# Mutating a helical minibinder against a pentatricopeptide repeat protein

The binder covers a mostly helical patch of its target, a pentatricopeptide repeat-containing protein from Pentapetalae, where aromatic and aliphatic side chains lie among charged ones. All structures and changes in binding described here are computed, and none has been measured in an experiment.

Target sequence: MYESLIRCCEESELLAEASHIFTEMRFCGVEPSECVLKCMISVYCKMGFPETAHCLINQAESKGFLLNNHVVYVDVIAAYGKVKLWQKAESVVRNVRQRSNVDRKIWNALIQAYAASGCYE

Starting binder: SPYERELKLMIRNMERFYGYMEEDLREAQAAGGSPEILQIIADLKAHLARLRGIIDSVKAQLAEAERAS

Predicted complex (target, then binder):
Amino acid sequence: MYESLIRCCEESELLAEASHIFTEMRFCGVEPSECVLKCMISVYCKMGFPETAHCLINQAESKGFLLNNHVVYVDVIAAYGKVKLWQKAESVVRNVRQRSNVDRKIWNALIQAYAASGCYE
Amino acid sequence: SPYERELKLMIRNMERFYGYMEEDLREAQAAGGSPEILQIIADLKAHLARLRGIIDSVKAQLAEAERAS
């Protein structure tokens, strides 16, 4: 099935292959599970596409997924930092703060994104 | 310049988030002394210190850019 293939590709760092399988899954009308969405968020962050990963977070949240899961937010914030989009990294944290307390790992990710965007230590 | 405006905006937003983290620190300090809360307090203090360093670094970059323009 799509889910086991996508997880295998993500674990093996076969990022383009995972993305291709996910595109086929959606084209065929197969609804991605929370597990698939988490995997693909990681895949797109590793590929350097944080905006695509961010859209998947929004999709997962609209389905009630990602409760108390700070890993995907850390990944997207870090990916935004790598491409120097600190304002988008801030928007992720601001959205989390509106709904709950911000986990310390999310604060650390934002600080690292600022450091990466400011170019100095 | 666009660069100077970017740095000014970044400083302003970092100061705002510094304030949010200070609020979280005060709430944790008021909540008591459990081991979990003491760790949260320690982590927030470390994050605040690191963010202050980044803010100061960006302020120095802005001052340099203003002298050059």

Each trial mutates the parent sequence, meaning the best design up to that point. The binder has 69 residues, so every higher residue number belongs to the target, and every lower one mentioned here to the binder.

## Arg50 to Thr and Leu51 to Trp

Q: What happens when one side chain on binder helix 2 shrinks and its neighbor grows?

A: Computed binding goes down sharply. In the parent sequence, Arg50 rests against target Ile111 and Leu51 against Tyr114, but the variant has no reliable placement. Tryptophan may crowd the interface, although either mutation could be responsible.

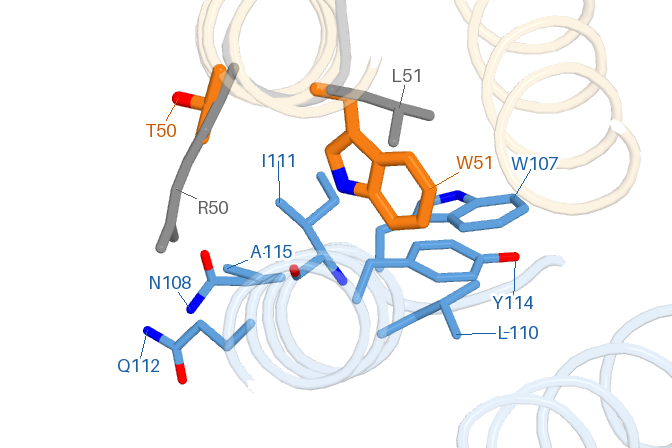
Arg50 to Thr and Leu51 to Trp, overlaid on the parent pose near target Ile111 and Tyr114, with old side chains gray, new ones orange and target residues blue. Each close-up shows one of several predicted models, with close polar atoms joined by dashes; the description keeps to bonds found in a majority of the models.

## Phe17 to His and Glu23 to Phe

Q: How does this pair on binder helix 1 fare?

A: The variant is predicted to bind far worse, and its position is uncertain. Phe17 contacts target Glu90, Val93, Trp107 and Leu110, while Glu23 forms a salt bridge with Arg97. Polar histidine may suit that largely hydrophobic patch poorly, but its effect is not isolated.

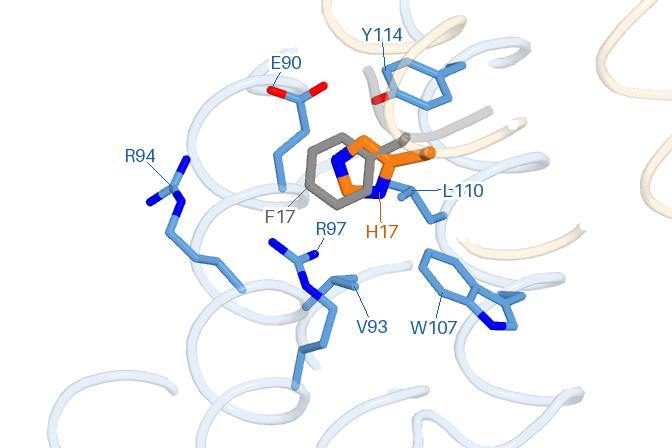
Phe17 to His among target Glu90, Val93, Trp107 and Leu110.

## Ile54 to Val

Q: Does removing one carbon on helix 2 matter?

A: Computed binding goes down. Valine keeps isoleucine's contacts with target Tyr114 and Ala115 but loses Ile111. The shorter reach apparently outweighs gains elsewhere: Arg50 hydrogen bonds to Gln112, and Leu51 meets Ile111.

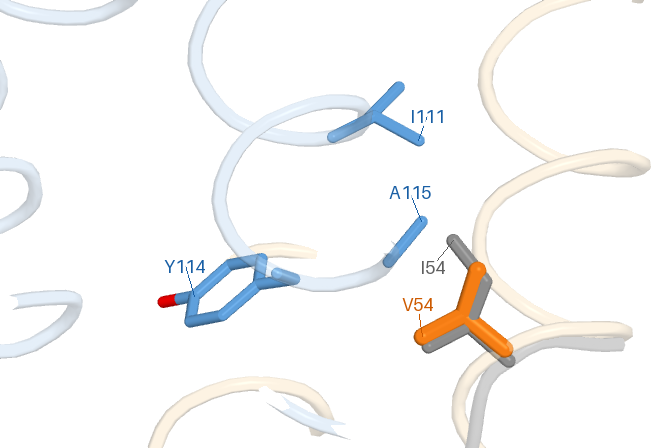
Ile54 to Val beside target Ile111, Tyr114 and Ala115.

## Met14 to Phe and Met21 to Leu

Q: What if other hydrophobic residues replace these helix 1 methionines?

A: The design is predicted to bind much worse, with no dependable bound arrangement. Met14 normally lies against target Tyr114, and Met21 against Trp107 and Ile111. Flexible methionine may fit where a ring or branch cannot.

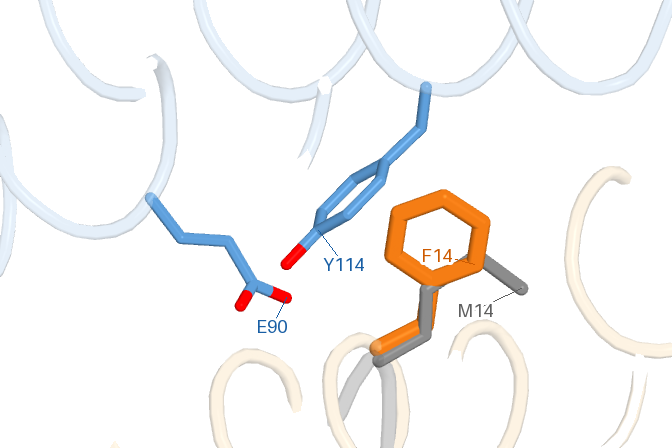
Met14 to Phe, overlaid on the parent pose near target Glu90 and Tyr114.

## Leu9 to Met and Met21 to Pro

Q: How do methionine and proline fare at these helix 1 sites?

A: Computed binding goes down steeply. Leu9 touches target Trp86 and Met21 touches Trp107 and Ile111, but their replacements cannot be placed reliably. Proline lacks the backbone hydrogen that helices use for bonding, making it the likelier culprit.

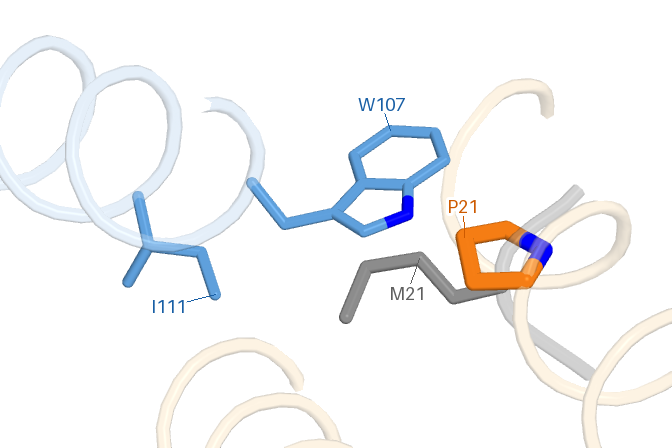
Met21 to Pro, overlaid on the parent pose near target Trp107 and Ile111.

## Met14 to Ser and Phe17 to Met

Q: What follows from these mutations midway along helix 1?

A: This variant is predicted to bind far worse and finds no convincing fit. Serine offers target Tyr114 less nonpolar surface, and methionine lacks the ring that lies against Val93, Trp107 and Leu110. Both losses may contribute.

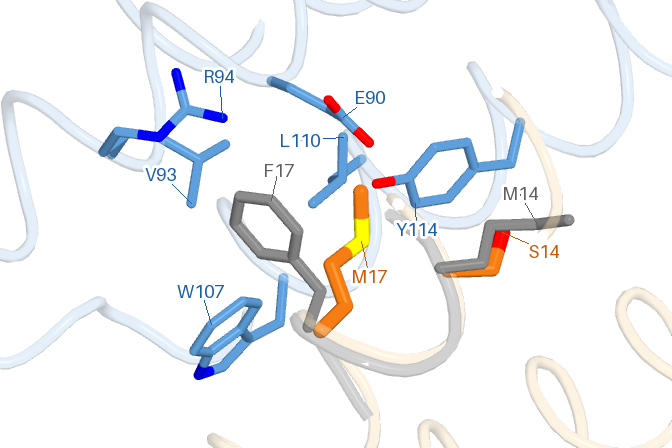
Met14 to Ser and Phe17 to Met, overlaid on the parent pose near target Trp107 and Tyr114.

## Leu44 to Phe and His47 to Asn

Q: What happens when helix 2 gains one ring and loses another?

A: Computed binding goes up, and both mutations enter the parent sequence. Leu44 only grazes target Trp107, whereas the larger Phe44 presses against it and Arg104. Asn47 retains histidine's contacts with Asn108 and Ile111, adding hydrogen bonds to Asn108 and the Arg104 backbone. Elsewhere, binder Leu51 gains contact with Ile111, and Asp24 loses its salt bridge to Arg97. Fuller packing and the new hydrogen bonds may both help.

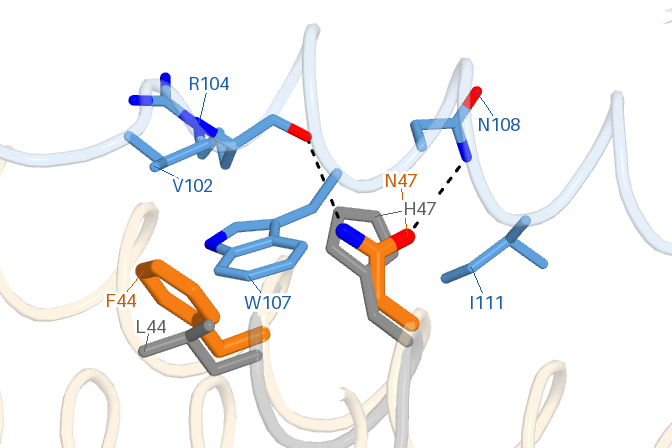
Leu44 to Phe and His47 to Asn beside target Arg104, Trp107 and Asn108.

## Met14 to Gly and Leu51 to Met

Q: How does one mutation on each helix affect the design?

A: It is predicted to bind worse. Met51 preserves leucine's contacts with target Ile111 and Tyr114, but Gly14 hardly reaches Tyr114. Losing Met14's packing, or loosening the helix with glycine, could explain the decline.

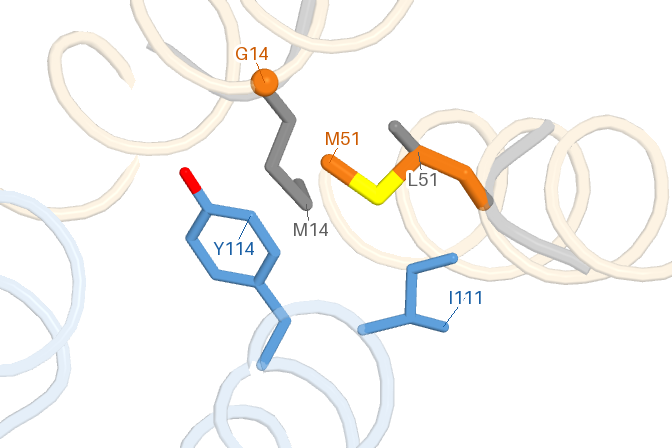
Met14 to Gly and Leu51 to Met near target Ile111 and Tyr114.

## Met10 to Trp and Tyr20 to Glu

Q: What do a large ring and an acid do on helix 1?

A: Computed binding goes down a long way, leaving the new contacts unclear. Met10 sits against target Trp86, Tyr114 and Ser117, and Tyr20 against Arg97 and Trp107. Tryptophan may be too bulky, or glutamate too polar, to substitute.

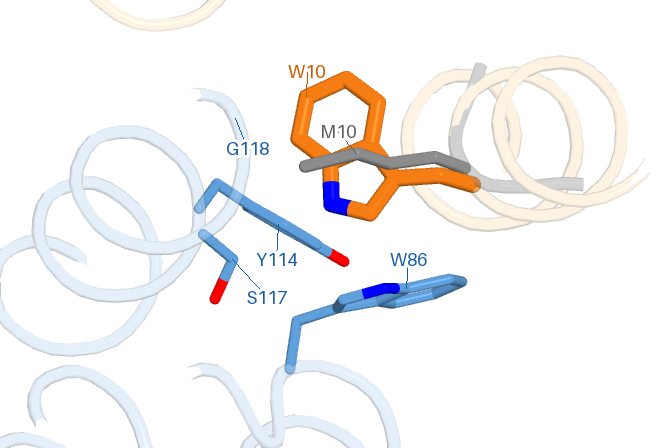
Met10 to Trp, overlaid on the parent pose near target Trp86 and Tyr114.

## Glu23 to Asp and Asn47 to Arg

Q: What comes of a shorter acid on helix 1 and a long base on helix 2?

A: The result is predicted to bind much worse and has no trustworthy pose. Aspartate may fall short of Glu23's partner, target Arg97. Arginine may be too long to reproduce Asn47's hydrogen bonds to Asn108 and the Arg104 backbone.

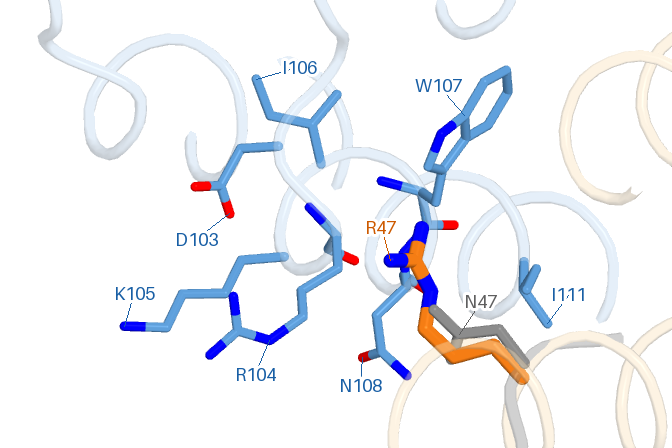
Asn47 to Arg, overlaid on the parent pose near target Arg104 and Asn108.

## Ile40 to Leu

Q: Does moving a side-chain branch on helix 2 change anything?

A: Computed binding goes down. Both isomers lie against target Arg104, so the contacts do not explain the difference.

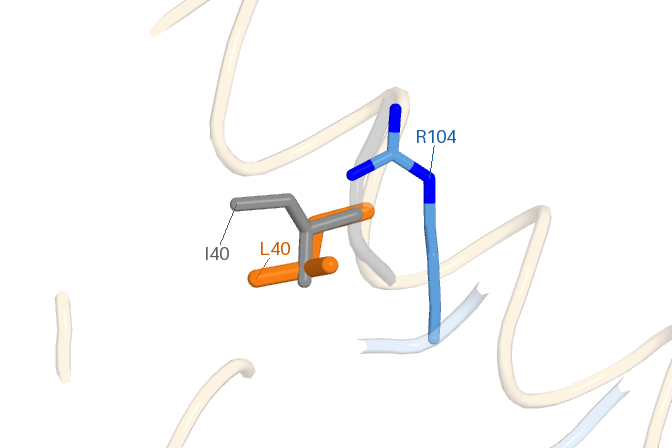
Ile40 to Leu beside target Arg104.

## Tyr3 to Arg

Q: What does a positive charge do at the start of helix 1?

A: Predicted binding is about the same, and the parent sequence stays. Tyr3 leans on target Tyr120, which arginine only brushes, and binder Leu51 loses contact with Tyr114. Neither contact appears decisive.

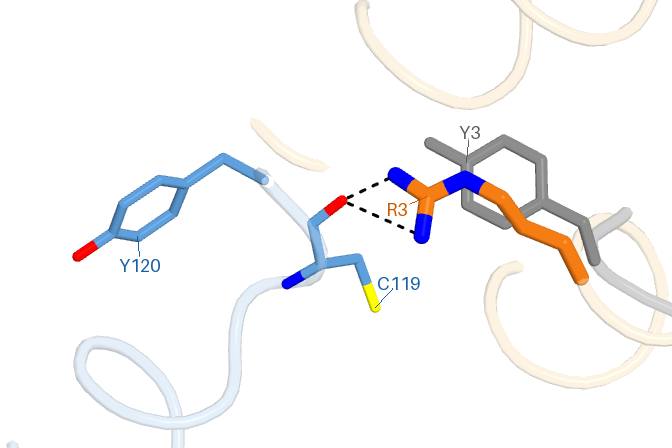
Tyr3 to Arg near target Cys119 and Tyr120.

## Leu9 to Val

Q: How does a smaller hydrophobic residue fare here on helix 1?

A: The variant is predicted to bind better and becomes the parent sequence. Leucine rests on target Trp86, while valine scarcely reaches it. The contacts leave this gain unexplained.

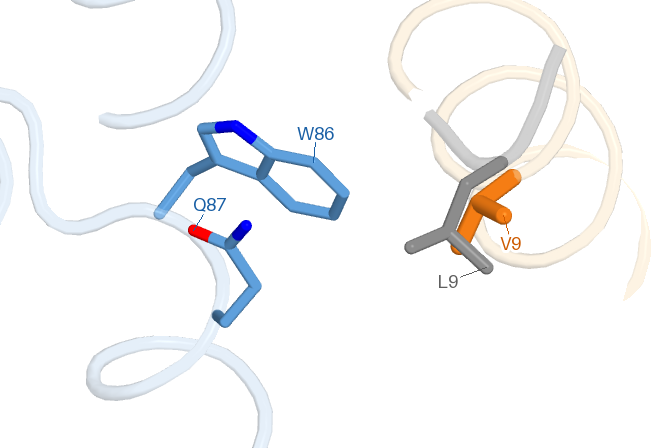
Leu9 to Val near target Trp86 and Gln87.

## Glu6 to Tyr and Met21 to Arg

Q: What if helix 1 loses an acid and gains a base?

A: Computed binding goes down heavily, and no clear placement emerges. Glu6 touches and hydrogen bonds to target Trp86, while Met21 covers Trp107 and Ile111. A charge on that hydrophobic patch is plausibly costly, though tyrosine may also interfere.

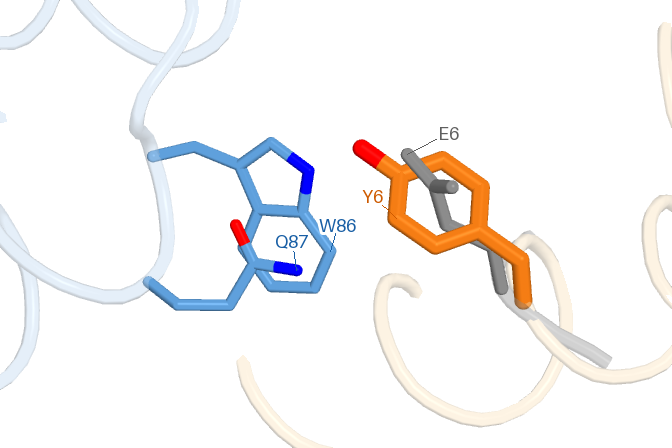
Glu6 to Tyr, overlaid on the parent pose near target Trp86 and Gln87.

## Tyr20 to Leu and Ile40 to Glu

Q: What results from leucine on helix 1 and an acid on helix 2?

A: Computed binding goes up, and both mutations are carried forward. Leu20 keeps tyrosine's contacts with target Arg97 and Trp107. Where Ile40 simply touches Arg104, Glu40 forms salt bridges with Arg104 and Lys105, despite the like charge of nearby Asp103. Binder Arg50 gains a hydrogen bond to Gln112, while Glu23 loses its bridge to Arg97 and Asp43 loses its bridge and packing with Arg104. The new charge pairing may drive the gain, but neither mutation is tested alone.

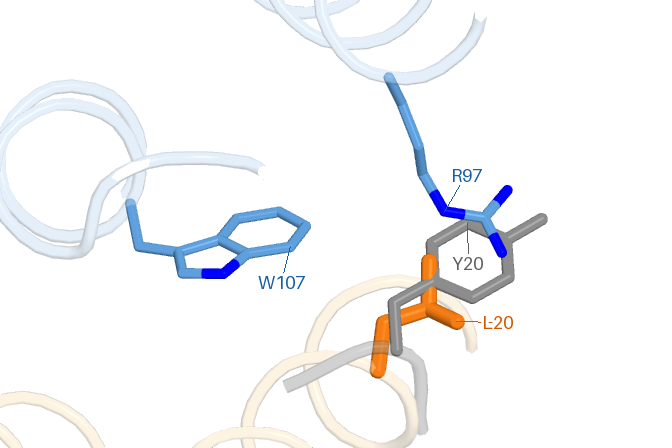
Tyr20 to Leu beside target Arg97 and Trp107.

## Arg50 to His

Q: How does histidine compare with arginine on helix 2?

A: Computed binding holds roughly steady, and Arg50 stays. Histidine loses the hydrogen bond to target Gln112 and only skims Ile111, Gln112 and Ala115, suggesting that the bond adds little.

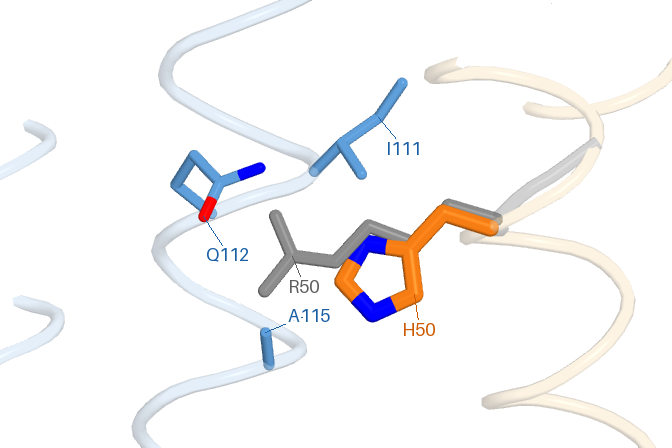
Arg50 to His near target Ile111, Gln112 and Ala115.

## Gln61 to Ala

Q: What does trimming a side chain late in helix 2 do?

A: The variant is predicted to bind about equally well and is not kept. Gln61 touches target Tyr120 and hydrogen bonds to its backbone, whereas alanine makes no lasting contact. These interactions seem dispensable.

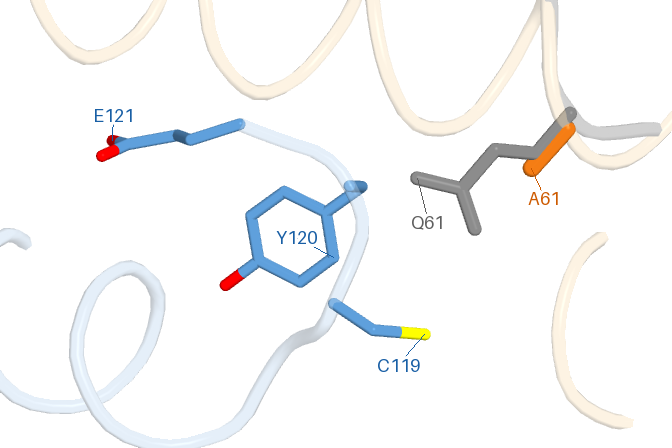
Gln61 to Ala near target Cys119, Tyr120 and Glu121.

## The resulting design

The best design combines Leu9 to Val, Tyr20 to Leu, Ile40 to Glu, Leu44 to Phe and His47 to Asn. It is predicted to bind far better than the starting binder, and its modeled interface is confident.

Final sequence: SPYERELKVMIRNMERFYGLMEEDLREAQAAGGSPEILQEIADFKANLARLRGIIDSVKAQLAEAERAS

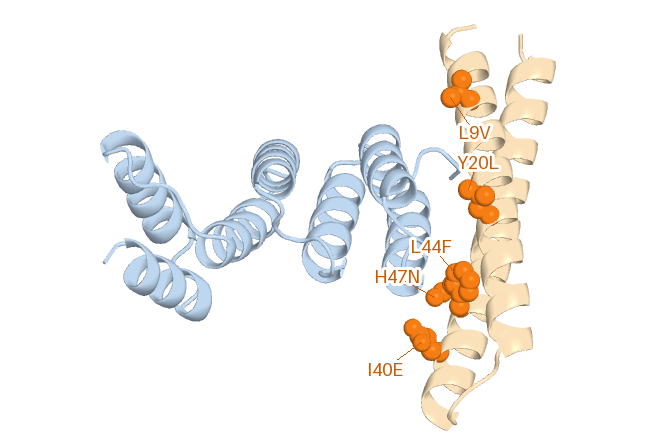
The final complex, with the target pale blue, the binder pale orange and side chains that differ from the start as orange spheres.

## What this target wants

The predictions favor a hydrophobic face on binder helix 1: Met10 against target Trp86 and Tyr114, Met14 against Tyr114, Phe17 against Val93, Trp107 and Leu110, and Met21 against Trp107 and Ile111. Every variant altering these positions is predicted to bind worse, though each carries two mutations. Leucine serves at position 20, and valine is preferred to leucine at 9.

On helix 2, they favor an aromatic residue at 44 against target Arg104 and Trp107, a compact amide at 47 for Asn108, and an acid at 40 facing Arg104 and Lys105, each supported only as part of a pair. Leu51 and Ile54 supply nonpolar contacts with Ile111 and Ala115. Binder positions 3, 50 and 61 each tolerate the single mutation tried.

The predictions argue against valine at 54 and leucine at 40. More tentatively, they discourage proline, glycine, new charges or extra bulk on helix 1's hydrophobic face, along with arginine at 47 and tryptophan at 51.